The target is the carnitine operon protein CaiE from Burkholderiales, possibly just one domain of it.

Target sequence: MTCYELSGKRPCIDASSFVHESAVLIGDVHIGPGCYIGPCASLRGDFGRIEVGAGSNIQDCCVLHVAHGEFCRLEINSHIGHGAIVHGAHIGRDAMIGMNAVVMDGVEVGDTAIVGACAFLAGGATYSARHARNWSACARRTRAHAE

Starting binder: GRAEAALEFSDRQALNAFRRQFRNFKEEVRGLSEEEVEEEADAFFAILAEFFTLPEGLRQFEREARQYRRELRELARQ

Co-folded model of the target and the binder:
Amino acid sequence: MTCYELSGKRPCIDASSFVHESAVLIGDVHIGPGCYIGPCASLRGDFGRIEVGAGSNIQDCCVLHVAHGEFCRLEINSHIGHGAIVHGAHIGRDAMIGMNAVVMDGVEVGDTAIVGACAFLAGGATYSARHARNWSACARRTRAHAE
Amino acid sequence: GRAEAALEFSDRQALNAFRRQFRNFKEEVRGLSEEEVEEEADAFFAILAEFFTLPEGLRQFEREARQYRRELRELARQ
């Protein structure tokens, strides 16, 4: 992995976690135990903090970023599918984010929720943990606003 | 090698996640018609398959998914 220090902060990675050599981690990034960070993932804690809970899996080409002074927090056992972008959001325990989904600032994805591929989750919205409503979110993008 | 071990680790996490998600999924489809359950199951398994990377991991997923589909059909008949 390639880790960069920024403003006196550098990525903190639990020794039990795997971070692929092509992944780029910048600044205030905390990786808990038992995580997998895949190829070409970009975790940028340059403006704010990124926290990745134990057992989480971040697949290839994901981008995690955060607005100044804010948090991007993934709870225990969260799964982020290929190419997803998670910007300043809270991803609940055991939640799964489908490939190429875009999760915007202030979004809360509930525990165990599954977000469909290519879904767009508008900023500030909360997505219920126990509903399968996002299975086809790409085809139903306007429904993301109903919550 | 080390790359293979990492992908095996990722697939084990995906399999564990799949098993946990299926428990929740069974509750979410409770009370739906047999046709509705099949439609929901198709979407569910398609999404979960995305998280497997090695042929061996995907084969194990497919084996368990077949068992789970049988279980769902039985539940829908009740």

Every structure here, and every gain, loss or tie in binding, is estimated by computation rather than measured.

Problem: With p.Asn24Leu and p.Ala43Gln, is binding to the target tightened or loosened?

Solution: Tightened, the prediction says, so this variant becomes the running best. Position 24, in the binder's first helix, still rests against target Thr112, and position 43, in the second, against target Trp135. Leucine is greasier than asparagine and glutamine longer than alanine, so either may cover its partner better.

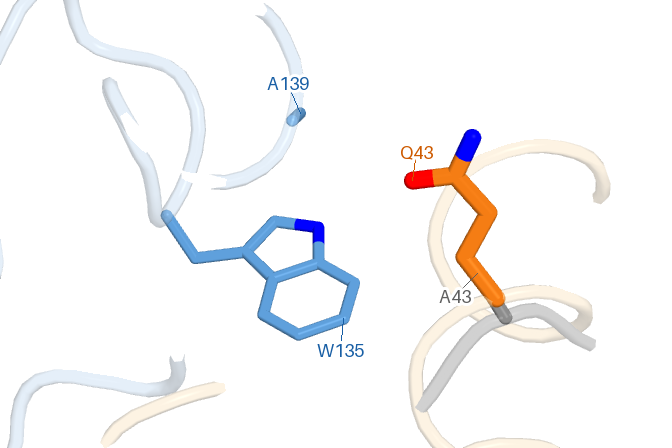
The p.Ala43Gln swap by target Trp135 and Ala139, with the old side chain gray, the new one orange and target residues blue. In every panel, a dashed line is a polar contact in that particular model; the description keeps to bonds found in a majority of the models.

Problem: If you tried p.Gln21Arg and p.Glu28Arg in the first helix, what outcome for binding would you anticipate?

Solution: A large predicted decline, so the running best stands. Binder Gln21 hydrogen-bonds to the target backbone at Asp94 and Thr112, and arginine keeps only the Thr112 bond. Arg28 also brings positive charge close to target Arg133. The lost bond, the repulsion or both could be responsible.

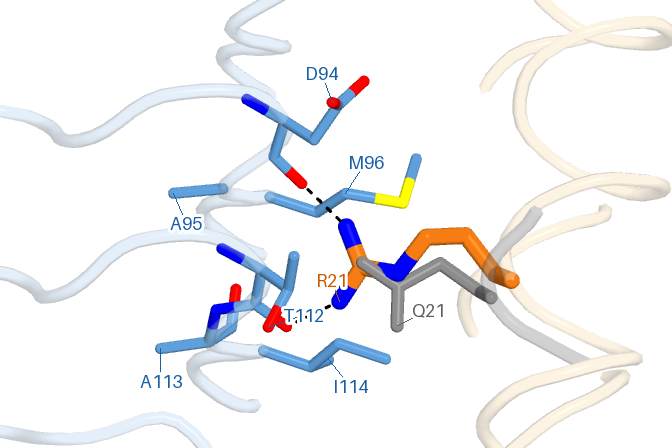
The p.Gln21Arg swap with target Asp94, Met96, Thr112 and Ile114.

Problem: Is the variant with p.Leu7Arg and p.Leu48Lys likely to gain or lose affinity?

Solution: It is predicted to lose a great deal, and is dropped. Binder Leu7 only brushes target Tyr36, and arginine finds no stable partner. Lys48 stays against target Met96, as leucine did, but binder Ala17 and Phe51 lose that methionine. A charge plausibly disrupts this oily patch.

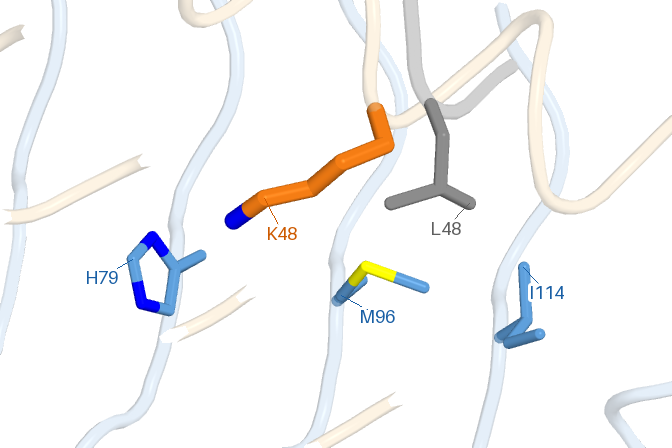
The p.Leu48Lys swap with target His79, Met96 and Ile114.

Problem: Do p.Ala17Thr and p.Phe44Ile tighten or loosen binding?

Solution: They loosen it in the model, and neither is kept. Binder Thr17 retains alanine's contacts with target His79 and Met96, adds a hydrogen bond to His79 and reaches Asp94. Ile44 still meets target Ile114 and now Arg133. Binder Gln21 slips off Met96, perhaps through crowding, but the contacts offer no clear explanation.

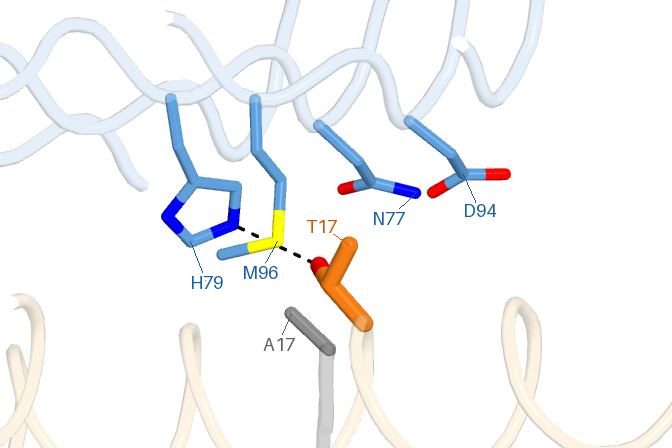
The p.Ala17Thr swap with target Asn77, His79, Asp94 and Met96.

Problem: What would you anticipate from p.Glu50Asp and p.Phe51Leu, late in the second helix?

Solution: A steep decline in predicted binding, leaving the running best unchanged. The ring of binder Phe51 spans target His79, Gly81 and Met96, whereas leucine reaches only Met96. Asp50 stays on target Met99 but loses the backbone hydrogen bond to His82. The smaller side chains probably leave this area poorly covered.

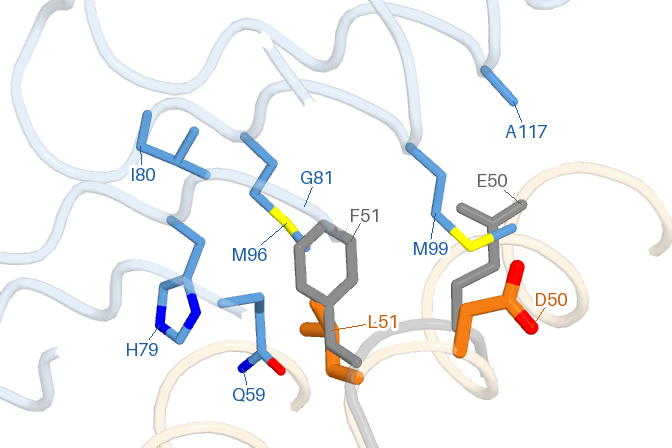
The p.Phe51Leu and p.Glu50Asp swaps with target His79, Gly81, Met96 and Met99.

Problem: Assess whether p.Gln13Leu with p.Phe51Tyr is likely to gain or lose affinity.

Solution: Likely to lose it, by computation, so the pair is set aside. Binder Tyr51 preserves the ring's packing and adds hydrogen bonds to target Gln59 and the Ile97 backbone. Leu13, however, merely touches target Asn57, where glutamine bonded to that residue and to the backbone of Gly34 and Gly55. Losing that polar network may outweigh the additions.

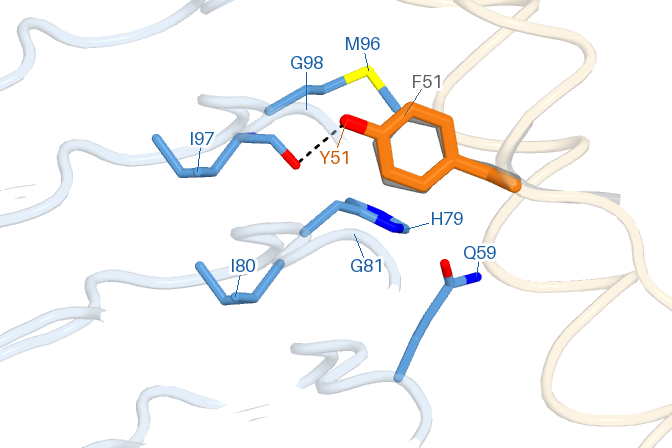
The p.Phe51Tyr swap with target Gln59, His79, Gly81, Met96 and Ile97.

Problem: With p.Ala6Gly and p.Ile47Phe, is binding tightened or loosened?

Solution: The model shows it tightened, and both swaps enter the running best. Binder Ile47 lies on target Ile114 and Trp135; phenylalanine keeps them and extends to Met96 and Gly98. Gly6 only grazes target Phe18, which alanine leaned on. The broader hydrophobic cover at 47 is the likelier benefit, though it is not tested alone.

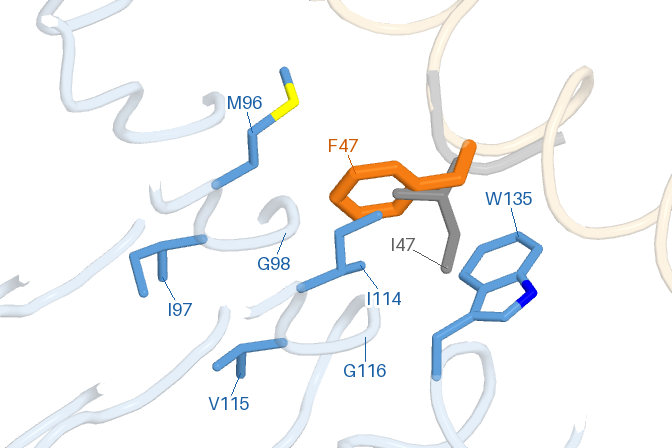
The p.Ile47Phe swap with target Met96, Gly98, Ile114 and Trp135.

Problem: If you tried p.Ala3Leu, p.Phe9Leu, p.Glu62Leu and p.Glu64Leu together, what would you anticipate?

Solution: A predicted improvement, and all four are carried forward. The contacts hardly explain it. Binder Leu3 remains marginal, Leu9 has a lighter hold on target Gly34 and Tyr36 than phenylalanine had, and positions 62 and 64, in the third helix, have no lasting target contact before or after. Binder Leu7 does settle onto Tyr36.

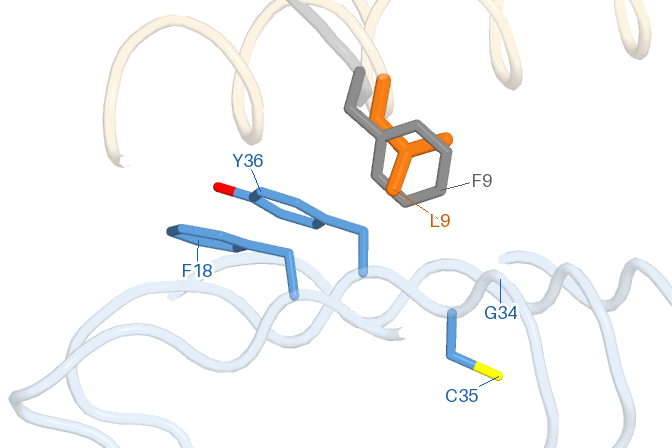
The p.Phe9Leu swap with target Phe18, Gly34, Cys35 and Tyr36.

Problem: Is a variant carrying p.Glu28Asp and p.Glu50Ser likely to gain or lose affinity?

Solution: Likely neither; predicted affinity holds, as does the running best. Binder Asp28 maintains the salt bridge that glutamate now makes with target Arg133. Ser50 gives up target Met99 but keeps the backbone bond to His82, which suggests that the long side chain is dispensable.

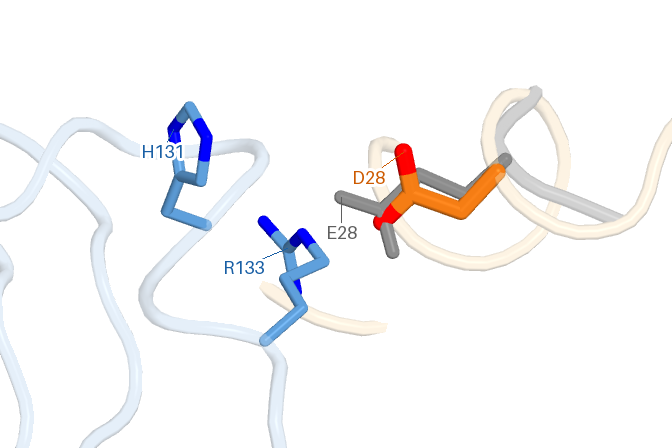
The p.Glu28Asp swap with target His131 and Arg133.

Problem: Is binding tightened or loosened by p.Leu9Phe and p.Leu24Val?

Solution: Loosened, in the prediction, so both leucines stay. Binder Phe9 regains its packing on target Gly34 and Tyr36, while binder Leu7 loses Tyr36, as though the two compete. Val24 still touches target Thr112, but valine is shorter and suits helices less well. Either swap could be the cost.

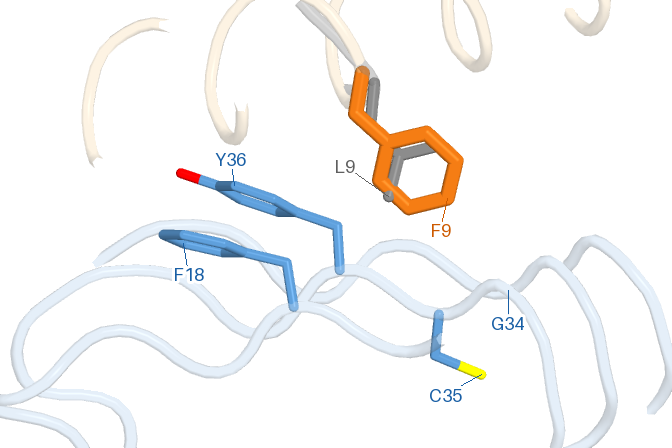
The p.Leu9Phe swap with target Phe18, Gly34, Cys35 and Tyr36.

Problem: What outcome would you expect from p.Leu3Ile and p.Glu40Arg?

Solution: Essentially no computed change, and the running best is retained. Binder Ile3 skims target Phe18 and His20 just as leucine does. Arg40, in the second helix, forfeits glutamate's salt bridge to target Arg133 without finding another partner. That bridge seems to add little, perhaps because binder Glu28 also pairs with Arg133.

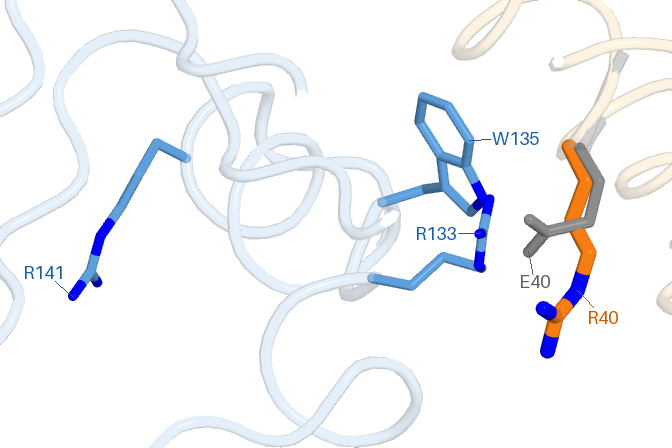
The p.Glu40Arg swap with target Arg133, Trp135 and Arg141.

Problem: Assess whether p.Gly6Ala with p.Gln43Glu is likely to gain or lose affinity.

Solution: A loss is predicted, and the variant is discarded. Binder Ala6 sits more firmly on target Phe18 and Tyr36 than glycine does. But Glu43 leaves target Trp135, and binder Phe47 loses the tryptophan too. A carboxylate, which prefers water, is probably a poorer neighbour for that ring than a neutral amide.

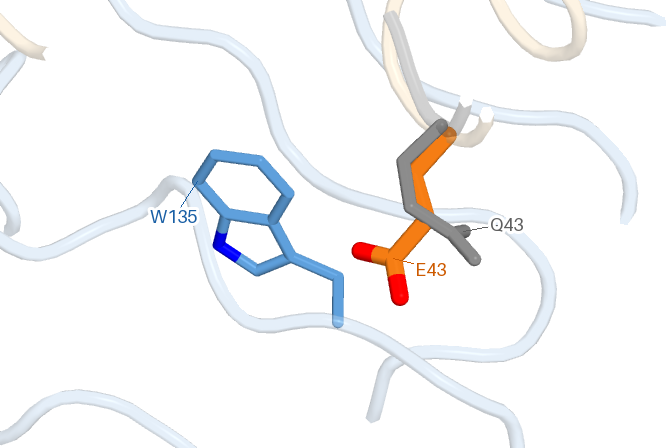
The p.Gln43Glu swap with target Trp135.

Problem: With p.Ala14Ser and p.Phe51Leu, does binding tighten or loosen?

Solution: It loosens in the model, so the running best continues. Binder position 14 is at the fringe of target His79 with either residue. Leu51 again holds only Met96, giving up target Gln59, His79 and Gly81. A second decline with this leucine strengthens the case for a broad ring here.

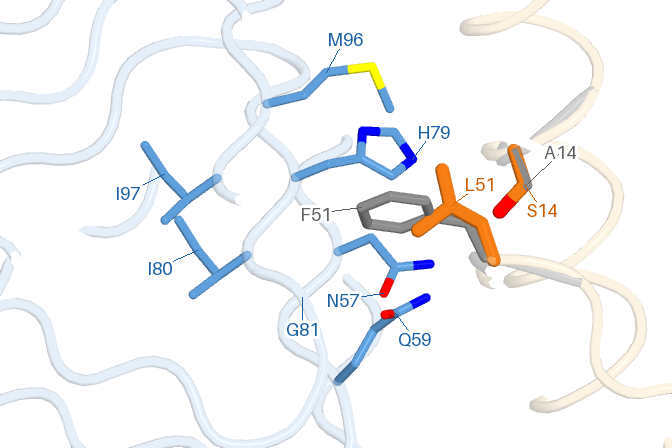
The p.Phe51Leu and p.Ala14Ser swaps with target Asn57, Gln59, His79, Gly81 and Met96.

Problem: If you tried p.Glu28Arg with p.Leu48Met, what would you anticipate?

Solution: About the same predicted binding, and neither swap is adopted. Binder Arg28 trades the salt bridge to target Arg133 for contact with Trp135. Met48 takes over leucine's place on target Met96, staying nonpolar where lysine did not. Since Arg28 is tolerated here, suspicion for its earlier setback shifts toward its companion, p.Gln21Arg.

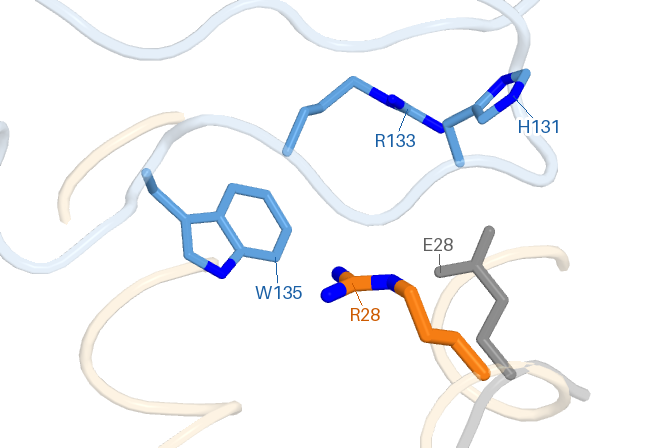
The p.Glu28Arg swap with target His131, Arg133 and Trp135.

Problem: Is affinity likely to rise or fall with p.Leu9Gly and p.Gln13Leu?

Solution: It is predicted to fall, and the pair is rejected. Binder Gly9 loses leucine's light contacts and may weaken the helix. Leu13 lies against target Gly55 and Asn57 and bonds to His79 through its backbone, but cannot reproduce glutamine's side-chain bonds. Both Leu13 variants decline, consistent with a need for the amide.

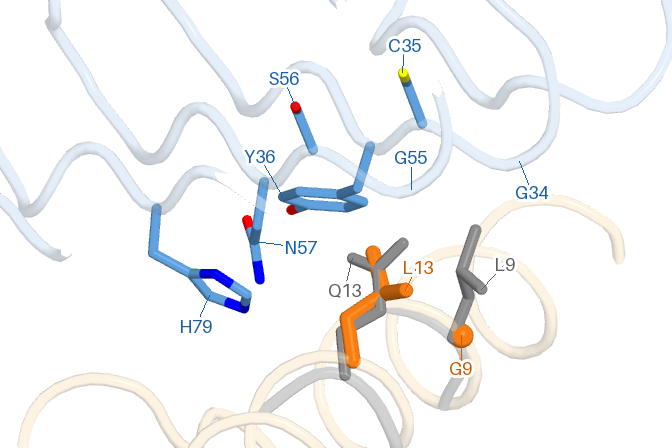
The p.Gln13Leu and p.Leu9Gly swaps with target Gly34, Tyr36, Gly55, Asn57 and His79.

Problem: Do p.Ala17Asp and p.Phe47Tyr tighten or loosen binding?

Solution: Computed binding loosens, so neither goes forward. Binder Asp17 hydrogen-bonds to target His79, and Tyr47 keeps the ring's packing while bonding to the target backbone at Met96, Gly98 and Val115. Binder Ser10 loses its bond to target Gln59. The new bonds may not repay the cost of removing polar groups from water, an idea that also fits Thr17.

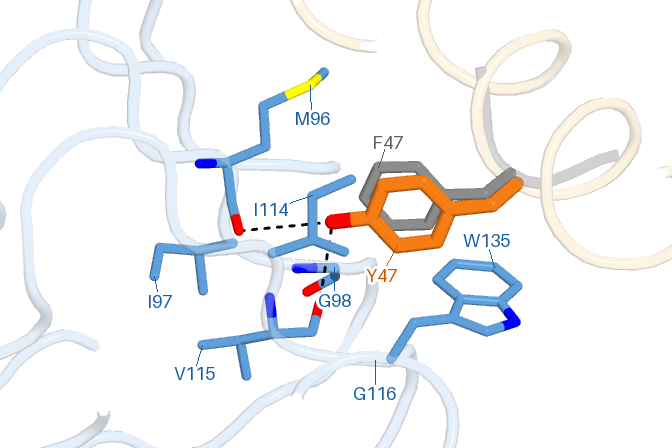
The p.Phe47Tyr swap with target Met96, Gly98, Ile114, Val115 and Trp135.

Problem: What would you anticipate from p.Phe44Tyr and p.Phe47Gly?

Solution: A sharp predicted decline, and the running best is unchanged. Binder Gly47 abandons target Met96, Gly98, Ile114 and Trp135. Tyr44 keeps Ile114 but loses Trp135, as does binder Gln43, and binder Gln21 drops its bond to target Thr112. Removing the ring at 47 probably hollows out the hydrophobic centre of the interface.

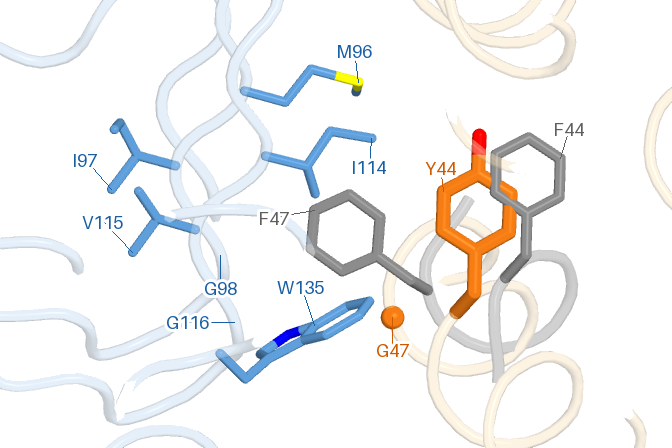
The p.Phe47Gly and p.Phe44Tyr swaps with target Met96, Gly98, Ile114 and Trp135.

The best design overall carries p.Ala3Leu, p.Ala6Gly, p.Phe9Leu, p.Asn24Leu, p.Ala43Gln, p.Ile47Phe, p.Glu62Leu and p.Glu64Leu. It is predicted to bind far better than the starting binder, with a confidently modelled interface.

Final binder: GRLEAGLELSDRQALNAFRRQFRLFKEEVRGLSEEEVEEEADQFFAFLAEFFTLPEGLRQFLRLARQYRRELRELARQ

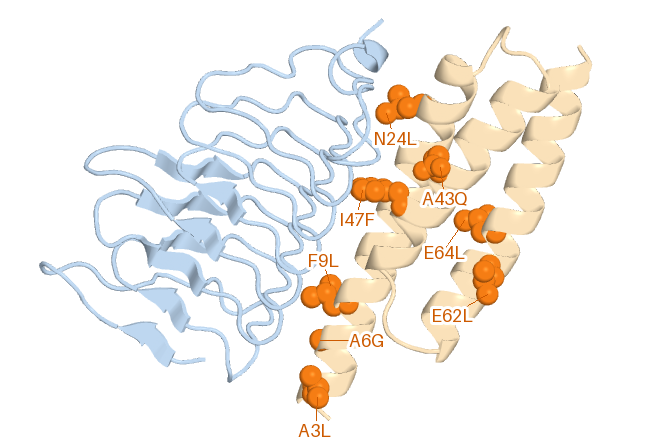
The whole final complex, with the target pale blue, the binder pale orange and side chains that differ from the start as orange spheres.

So what does this target want? Swaps always come in groups, so each preference is an inference. The predictions favor a hydrophobic second helix: binder Phe44 and Phe47 over target Ile114 and Trp135, leucine or methionine at 48 against target Met96, and Phe51 across target His79 and Gly81. Neutral Gln43 suits the neighbouring Trp135.

In the first helix, they favor binder Gln13 and Gln21 for hydrogen bonds to the target's loop backbone, a small nonpolar Ala17 between them, and leucines at 9 and 24. Binder positions 3, 28, 40 and 50 look more forgiving, and the salt bridges to target Arg133 seem individually dispensable. The predictions argue against shrinking the rings, placing charge against target Met96 or at binder position 43, and counting on extra hydrogen bonds in the hydrophobic centre to improve binding.